Student: The target is the FeS cluster biogenesis domain-containing protein from Lactococcus, with this sequence: MKITFDDKILAKVADFSDADLVLDFDNTIGENGRPVEGCSIGTNYRLIAINKGTVPESFDTVIDSNFAPLHFKKYGQMFLTKDMTLSEDSVRRVQLKESGEVIDSNVQILDYRQV
The starting binder is a 68-residue minibinder: NARRERAARIARRIRDLGREYDLEDQSAAELLAHGVTVEDFREVRDVYRELGNHVMAGAYERLVRRAQ

The two are predicted to dock like this:
């Protein structure tokens, strides 16, 4: 399972090389980079930078990428495909796509690293 | 609400199967082999739509499509 970042996404995440990256789809990472109870209302996929070494236990698998490993929850793998892309469209929205199908048209890229 | 409670039980079962068997790639066939039905996918999809969770509703809609 792999997500390929386009050049615009690579530029957006370039500053995160000293972080761990999580891919959240069930709203379980809070603004302090710590676990919270999920909410089933109105969520998008979120690519979140957190302090290195602080990935919660519930993120129990890794998705490969052309930038860094993306920590993910095993139970979510069945909602995704083998080969995906993360890209910025002409209106600056971030899209997660598979083979001609949009999984999420408004992916958020967030920096929740703490001092 | 009995309908939402049933959908939550179905979703939890599907989640547990996905974790236990390390399911990937919109694996409707493996879920069906474990006794999940297309109607189970539809019931969960419909509840996510009512809750406004369009990403998860879309995920279950793709499972419906793959299972048919």
């Amino acid at each position: 399972m792999k997500i390929t970042f386009d050049d615009k996404i690579l530029a957006k995440v370039a500053d995160f090389s000293d972080a761990d990256l999580v891919l959240d789809f069930d709203n379980t990472i809070g603004e302090n980079g710590r676990p919270v109870e999920g909410c089933s209302i109105g969520t998008n996929y979120r690519l979140i930078a957190i302090n290195k070494g602080t990935v919660p236990e519930s993120f129990d698998t890794v998705i490969d990428s052309n930038f860094a490993p993306l920590h993910f929850k095993k139970y979510g793998q069945m909602f995704l495909t083998k080969d995906m892309t993360l890209s910025e469209d002409s209106v600056r929205r971030v899209q997660l796509k598979e083979s001609g199908e949009v999984i999420d048209s408004n992916v958020q890229i967030l920096d929740y690293r703490q001092v | 609400n009995a309908r939402r409670e049933r959908a939550a039980r179905i979703a939890r079962r599907i989640r547990d199967l996905g974790r236990e068997y390390d399911l990937e790639d919109q694996s409707a066939a493996e879920l069906l082999a474990h006794g999940v039905t297309v109607e189970d996918f539809r019931e969960v999809r419909d509840v996510y739509r009512e809750l406004g969770n369009h990403v998860m509703a879309g995920a279950y809609e793709r499972l419906v499509r793959r299972a048919q």
Structures here are computed, and so is every verdict on whether a change strengthens, weakens or preserves binding; nothing is measured.

Student: The first variant puts glutamate in place of Asp25 and aspartate in place of Gln26, both in the binder's loop between helices 1 and 2. How does it compare with the starting design?

Tutor: It is predicted to bind more weakly, so the starting design stays the current lead. There, the backbones of Asp25 and Gln26 hydrogen-bond with the target's Gln77, Met78 and Leu80, and Gln26 also rests against Thr81. In the variant, Glu25 leans on Thr81 and Lys82 instead, while Asp26 has no lasting contact. The likely cost is the lost backbone pairing, though the two substitutions can't be separated.

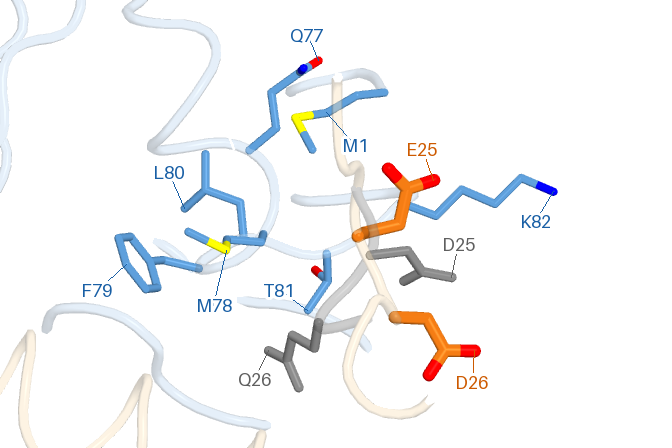
Aspartate-to-glutamate at 25 and glutamine-to-aspartate at 26, with old side chains gray, new ones orange and target residues, including Gln77, Met78, Leu80 and Thr81, blue. These views use one predicted model apiece and draw its polar contacts as dashes; the text goes by what most predictions agree on, which may be fewer bonds.

Student: Next is tyrosine in place of Glu24, in the same binder loop.

Tutor: This variant underperforms the current lead in silico and is dropped. Glu24 lies against the target's Met1 and Gln77; Tyr24 keeps only Gln77. The neighboring Asp25 also loses its backbone hydrogen bond with Gln77. Perhaps the bulkier ring disturbs the loop.

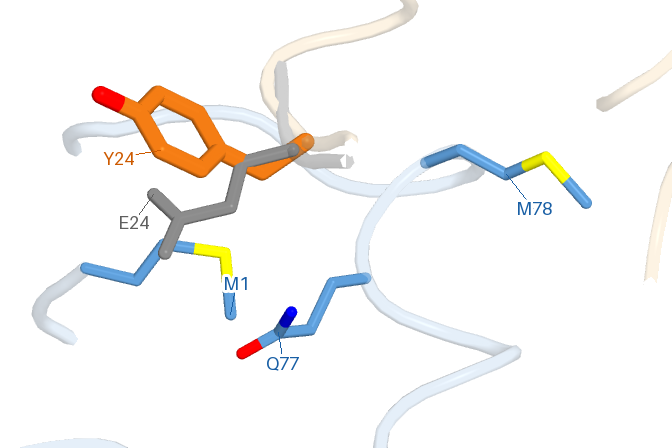
Tyrosine in place of Glu24, shown with target residues Met1, Gln77 and Met78.

Student: What about phenylalanine in place of Gln26, one of the loop positions from the first variant?

Tutor: Predicted binding is greatly reduced, and the lead is unchanged. Phe26 sits against the target's Met78, but the backbone hydrogen bonds of Gln26 with Met78 and Leu80 disappear. So do Arg19's contact with Tyr75, Asp22's hydrogen bond to Gln77 and Leu23's backbone bond with Met78. One greasy contact seems poor payment for a loop that no longer docks as before.

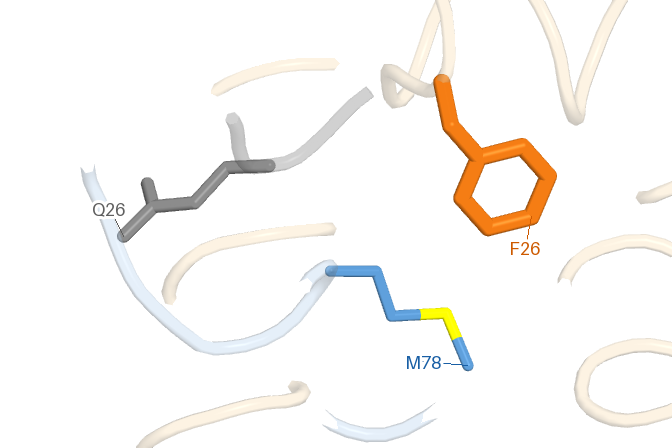
Phenylalanine in place of Gln26, with the old binder laid onto the new pose and the target's Met78 drawn.

Student: Now a charge reversal: glutamate in place of Arg62, on the binder's helix 4.

Tutor: The predicted effect is strongly negative, so this one is not kept. Arg62 lies along the target's Glu101. With Glu62, the model gives no reliable placement of the binder, so there are no new contacts to read. The probable reason is repulsion between like charges, since Glu98 is nearby too.

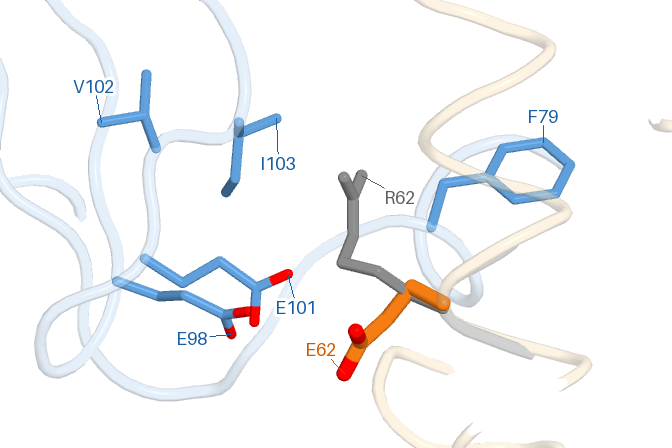
Glutamate in place of Arg62, laid onto the earlier design's pose, near target residues Phe79, Glu98 and Glu101.

Student: The next variant has glycine in place of Ser27, at the start of the binder's helix 2.

Tutor: It is predicted to bind more tightly and becomes the current lead. Ser27 only grazes the target's Met78, and Gly27 has no lasting contact, so the difference lies around it. Arg19's backbone now hydrogen-bonds to Lys74, Leu23 nestles against Met78, and Arg62's side chain hydrogen-bonds to the backbone of Phe79. In exchange, Asp22 and Asp25 lose their hydrogen bonds. Glycine's flexibility may let the loop resettle, but that is a guess.

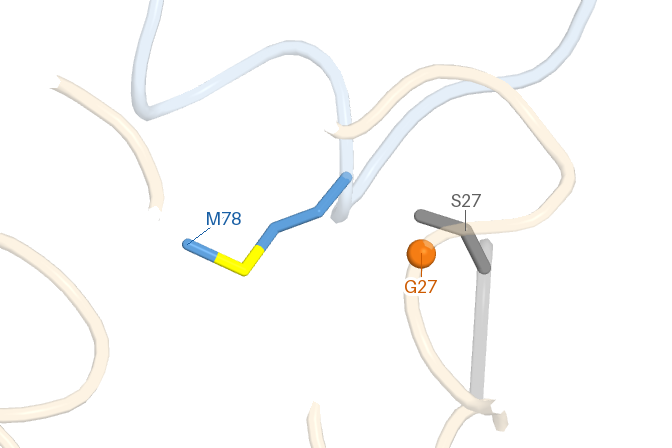
Glycine in place of Ser27, close to the target's Met78.

Student: Working from that lead, isoleucine replaces Arg19, near the end of helix 1.

Tutor: This variant is predicted to bind far more weakly, and the glycine-27 design remains the lead. Ile19 still touches the target's Tyr75, but the backbone hydrogen bond to Lys74 is gone. Isoleucine also lacks arginine's length and positive charge, which may suit the face of an aromatic ring better.

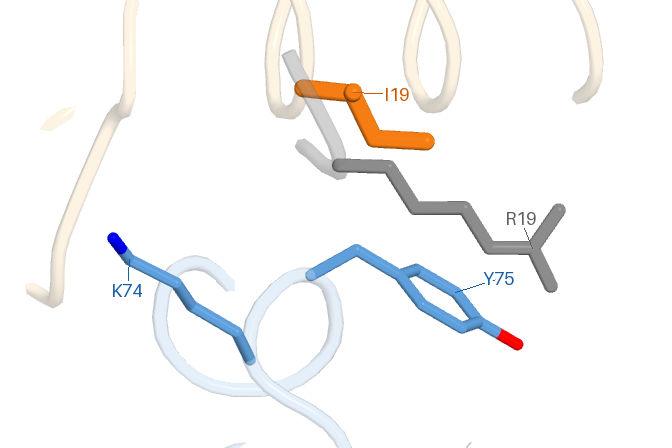
Isoleucine in place of Arg19, beside target residues Lys74 and Tyr75.

Student: Then a pair on helix 4: glutamate in place of Arg62 and histidine in place of Arg65.

Tutor: In silico it falls far below the current lead, and it goes no further. Arg62 bonds to the backbone of the target's Phe79 and lies along Glu101, while Arg65 forms a salt bridge with Glu101. Again the variant has no trustworthy pose. Loss of positive charge facing an acidic patch is the likely cause. Glutamate at 62 fares just as badly alone, so histidine's own share is unknown.

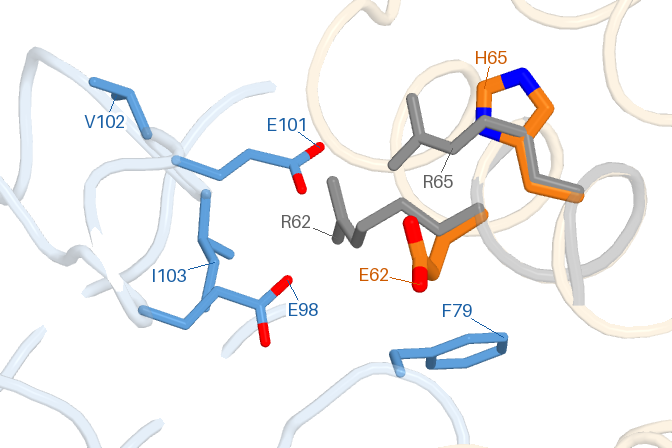
Glutamate in place of Arg62 and histidine in place of Arg65, laid onto the earlier design's pose, near target residues Phe79, Glu98 and Glu101.

Student: Back in the loop, phenylalanine replaces Leu23.

Tutor: Predicted binding is essentially unchanged, so the lead stays as it is. Leu23 touches the target's Met78 and shares a backbone hydrogen bond with it. Phe23 keeps the touch but loses the bond. A larger hydrophobic surface may offset that loss.

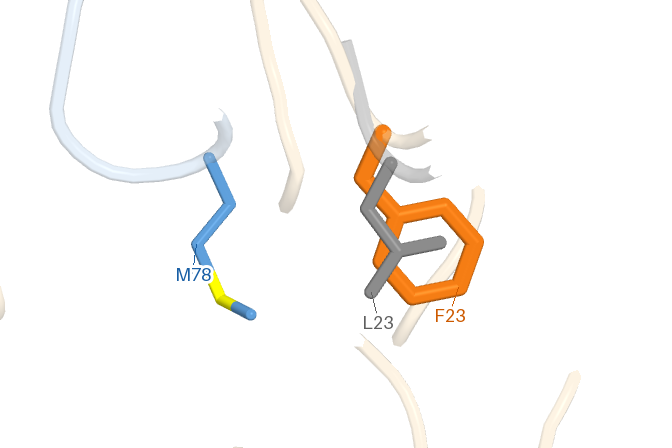
Phenylalanine in place of Leu23, against the target's Met78.

Student: Next, leucine in place of Glu20, at the end of helix 1.

Tutor: This is predicted to diminish binding severely, and it is set aside. Glu20 makes only a faint contact with the target's Lys74, and the variant yields no dependable pose. Losing a negative charge near a lysine may contribute, but so slight a contact hardly explains so large a drop.

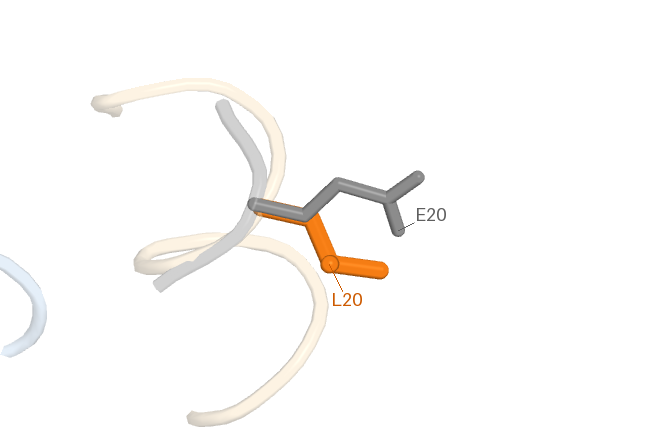
Leucine in place of Glu20, laid onto the earlier design's pose, with no target residue close enough to be drawn.

Student: Phenylalanine in place of Gly18, also on helix 1?

Tutor: It badly underperforms the current lead in silico, which therefore stands. Gly18 lightly brushes the target's Lys74, Tyr75 and Met78. Phe18 gains real contact with Tyr75 and Met78, yet Arg19 loses both its hydrogen bond to Lys74 and its hold on Tyr75, and Leu23 leaves Met78. A large ring probably doesn't fit where glycine lets the helix come close.

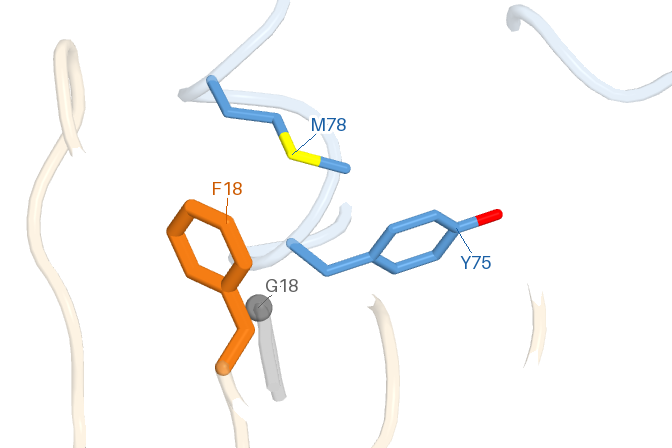
Phenylalanine in place of Gly18, beside target residues Tyr75 and Met78.

Student: Arg19 comes up again, this time with glycine in its place.

Tutor: Predicted binding is reduced, though less drastically than with isoleucine, and the lead holds. Gly19 keeps the backbone hydrogen bond to the target's Lys74 but has no side chain to cover Tyr75. Isoleucine does the reverse. Neither replaces arginine, which does both jobs.

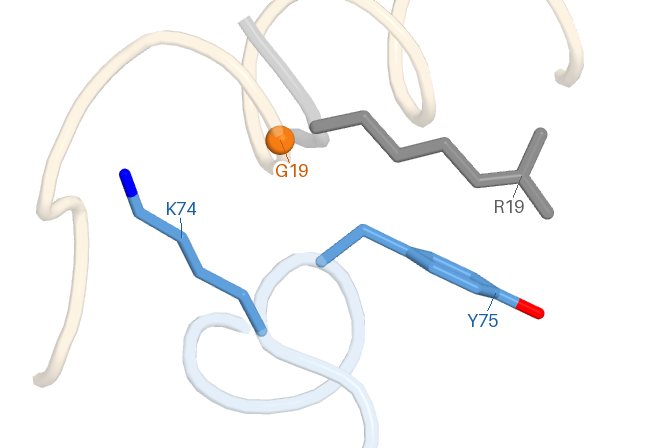
Glycine in place of Arg19, beside target residues Lys74 and Tyr75.

Student: And glycine in place of Glu20?

Tutor: The variant is predicted to bind more weakly, so it is not adopted. The faint contact with the target's Lys74 vanishes. As with leucine, the negative charge is lost; glycine may also loosen the helix.

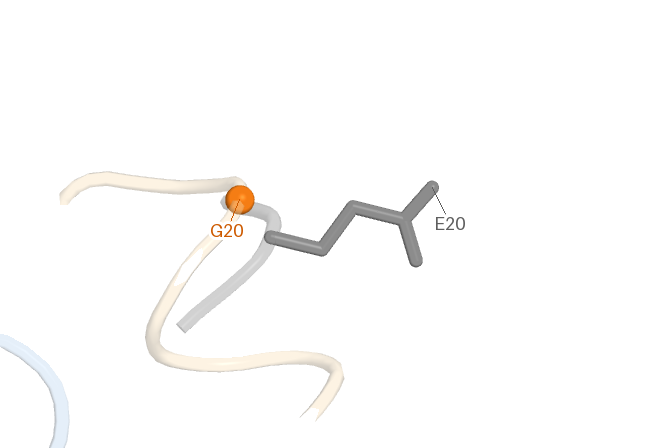
Glycine in place of Glu20, with no target residue close enough to be drawn.

Student: What does alanine in place of Ile14, on helix 1, do?

Tutor: It roughly matches the current lead in predicted binding, and the lead is retained. Ile14 rests on the target's Met78, whereas Ala14 merely grazes it. Meanwhile Val55 trades Asp104 for Asn44. The contact at 14 seems to add little by itself.

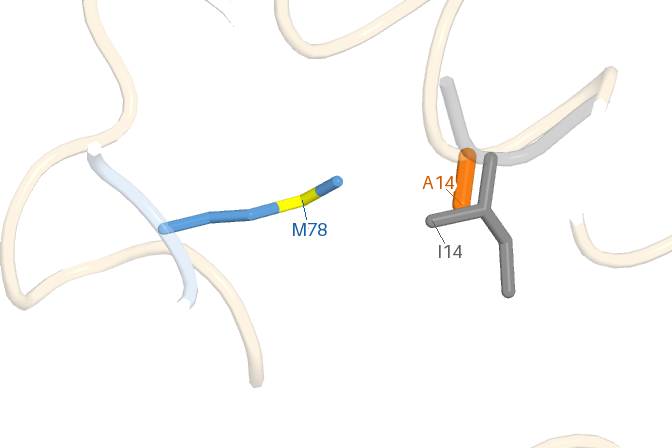
Alanine in place of Ile14, near the target's Met78.

Student: Now phenylalanine in place of Leu23 returns, joined by glycine in place of Ala59 on helix 4.

Tutor: This pair outperforms the lead in silico and replaces it. Oddly, both positions lose direct contact: Phe23 only skims the target's Met78, and Gly59 only skims Phe79. Leu31 and Leu63 now reach Met78, and Val55 moves from Asp104 to Asn44. Since phenylalanine at 23 is neutral alone, the gain needs glycine at 59, either by itself or in combination. Less bulk there may let helix 4 settle differently.

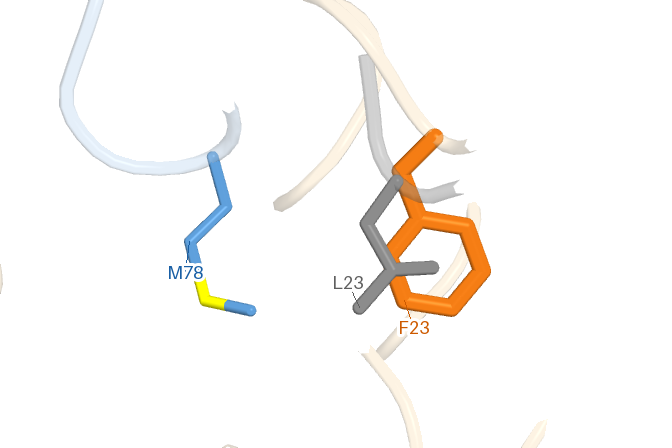
Phenylalanine in place of Leu23, near the target's Met78.

Student: On this new lead, valine replaces Tyr60 on helix 4.

Tutor: The predicted effect is strongly negative, and the lead is kept. Tyr60 lies against the target's Phe79; the smaller Val60 scarcely reaches it. Losing a broad aromatic surface is the likely reason. Asp25 and Leu31 also lose their contacts with Thr81 and Met78.

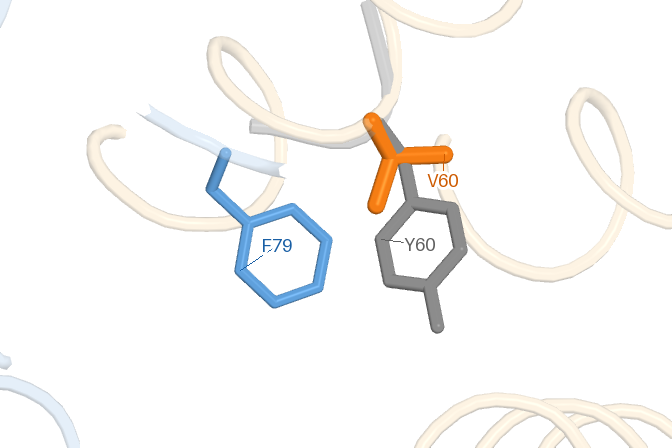
Valine in place of Tyr60, beside the target's Phe79.

Student: The next variant combines histidine in place of Asn53, in the loop before helix 4, with isoleucine in place of Leu63 on that helix.

Tutor: It is predicted to bind much more weakly, leaving the lead in place. Asn53's side chain hydrogen-bonds to the backbone of the target's Ser40; His53 sits against Ile41 instead. Ile63 keeps Leu63's contacts with Met78 and Phe79. Asp25 and Leu31 let go of Thr81 and Met78. The contacts don't settle which substitution does the harm.

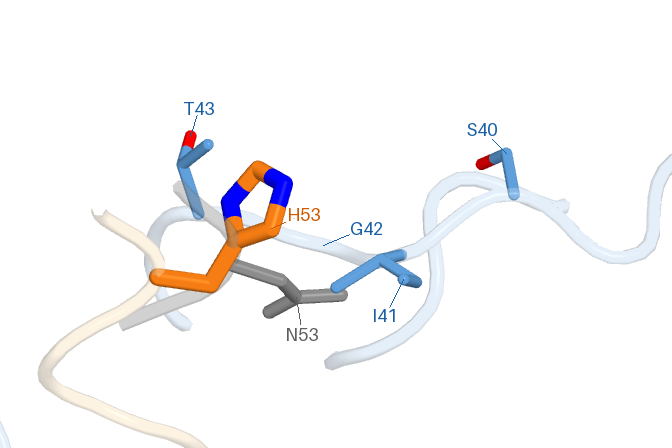
Histidine in place of Asn53, near target residues Ser40, Ile41, Gly42 and Thr43.

Student: Methionine in place of Phe41, on helix 3?

Tutor: Predicted binding is improved, and this becomes the current lead. Neither side chain has lasting contact with the target. Phe23 regains Met78, but Leu31 leaves it and Asn53 loses its hydrogen bond to Ser40. These contacts don't explain the gain; an effect inside the binder is possible.

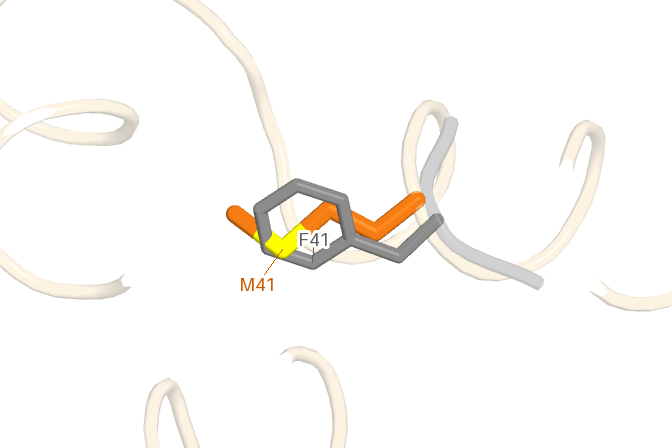
Methionine in place of Phe41, with no target residue close enough to be drawn.

Student: Another pair: asparagine in place of Glu20 and methionine in place of Tyr60.

Tutor: This variant is predicted to lose a great deal of binding, so the lead survives. Asn20 keeps the faint touch on the target's Lys74 without the charge, and Met60 only skims Phe79. The lost aromatic ring may matter, as with valine, but the pair can't be split.

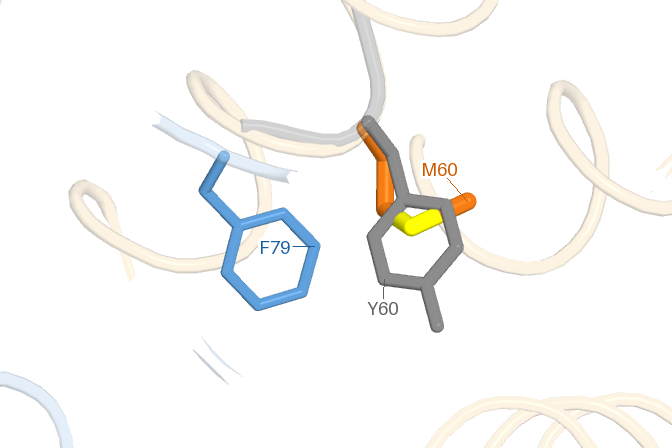
Methionine in place of Tyr60, beside the target's Phe79.

Student: Which design ends up best?

Tutor: The methionine-41 variant, which also carries Phe23, Gly27 and Gly59. It is predicted to bind far more tightly than the starting design. Its sequence is: NARRERAARIARRIRDLGREYDFEDQGAAELLAHGVTVEDMREVRDVYRELGNHVMAGGYERLVRRAQ

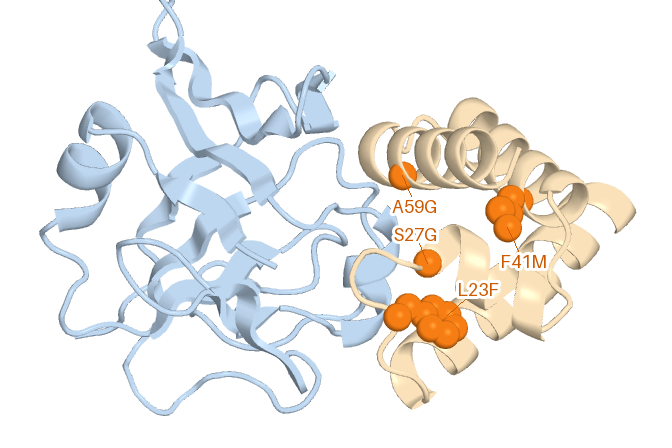
The whole final complex, with the target pale blue, the binder pale orange and the side chains that differ from the start as orange spheres.

Student: So what does this target want from a binder?

Tutor: The predictions favor a binder that covers the target's Tyr75, Met78 and Phe79 while placing positive charge by its acidic strands. On helix 4, position 60 wants a tyrosine against Phe79; valine is much worse, and methionine fails too, though in a pair. Position 62 wants arginine near Glu101, never glutamate. Arg65 and Arg66 form salt bridges with Glu101 and Glu98, so keeping them is sensible, though neither is tested alone.

On helix 1, keep arginine at 19 for Tyr75 and Lys74, glycine at 18 where bulk is harmful, and glutamate at 20, even though its contact is too faint to explain its importance. Position 14 tolerates alanine.

In the loop, avoid aromatic rings at 24 and 26, and favor glycine at 27. Position 23 accepts leucine or phenylalanine. Changing 25 and 26 together, or 53 and 63 together, is unfavorable, with the blame unassigned. Finally, look beyond direct contacts: methionine at 41 helps without touching the target, and glycine at 59 helps alongside Phe23 while giving contact up.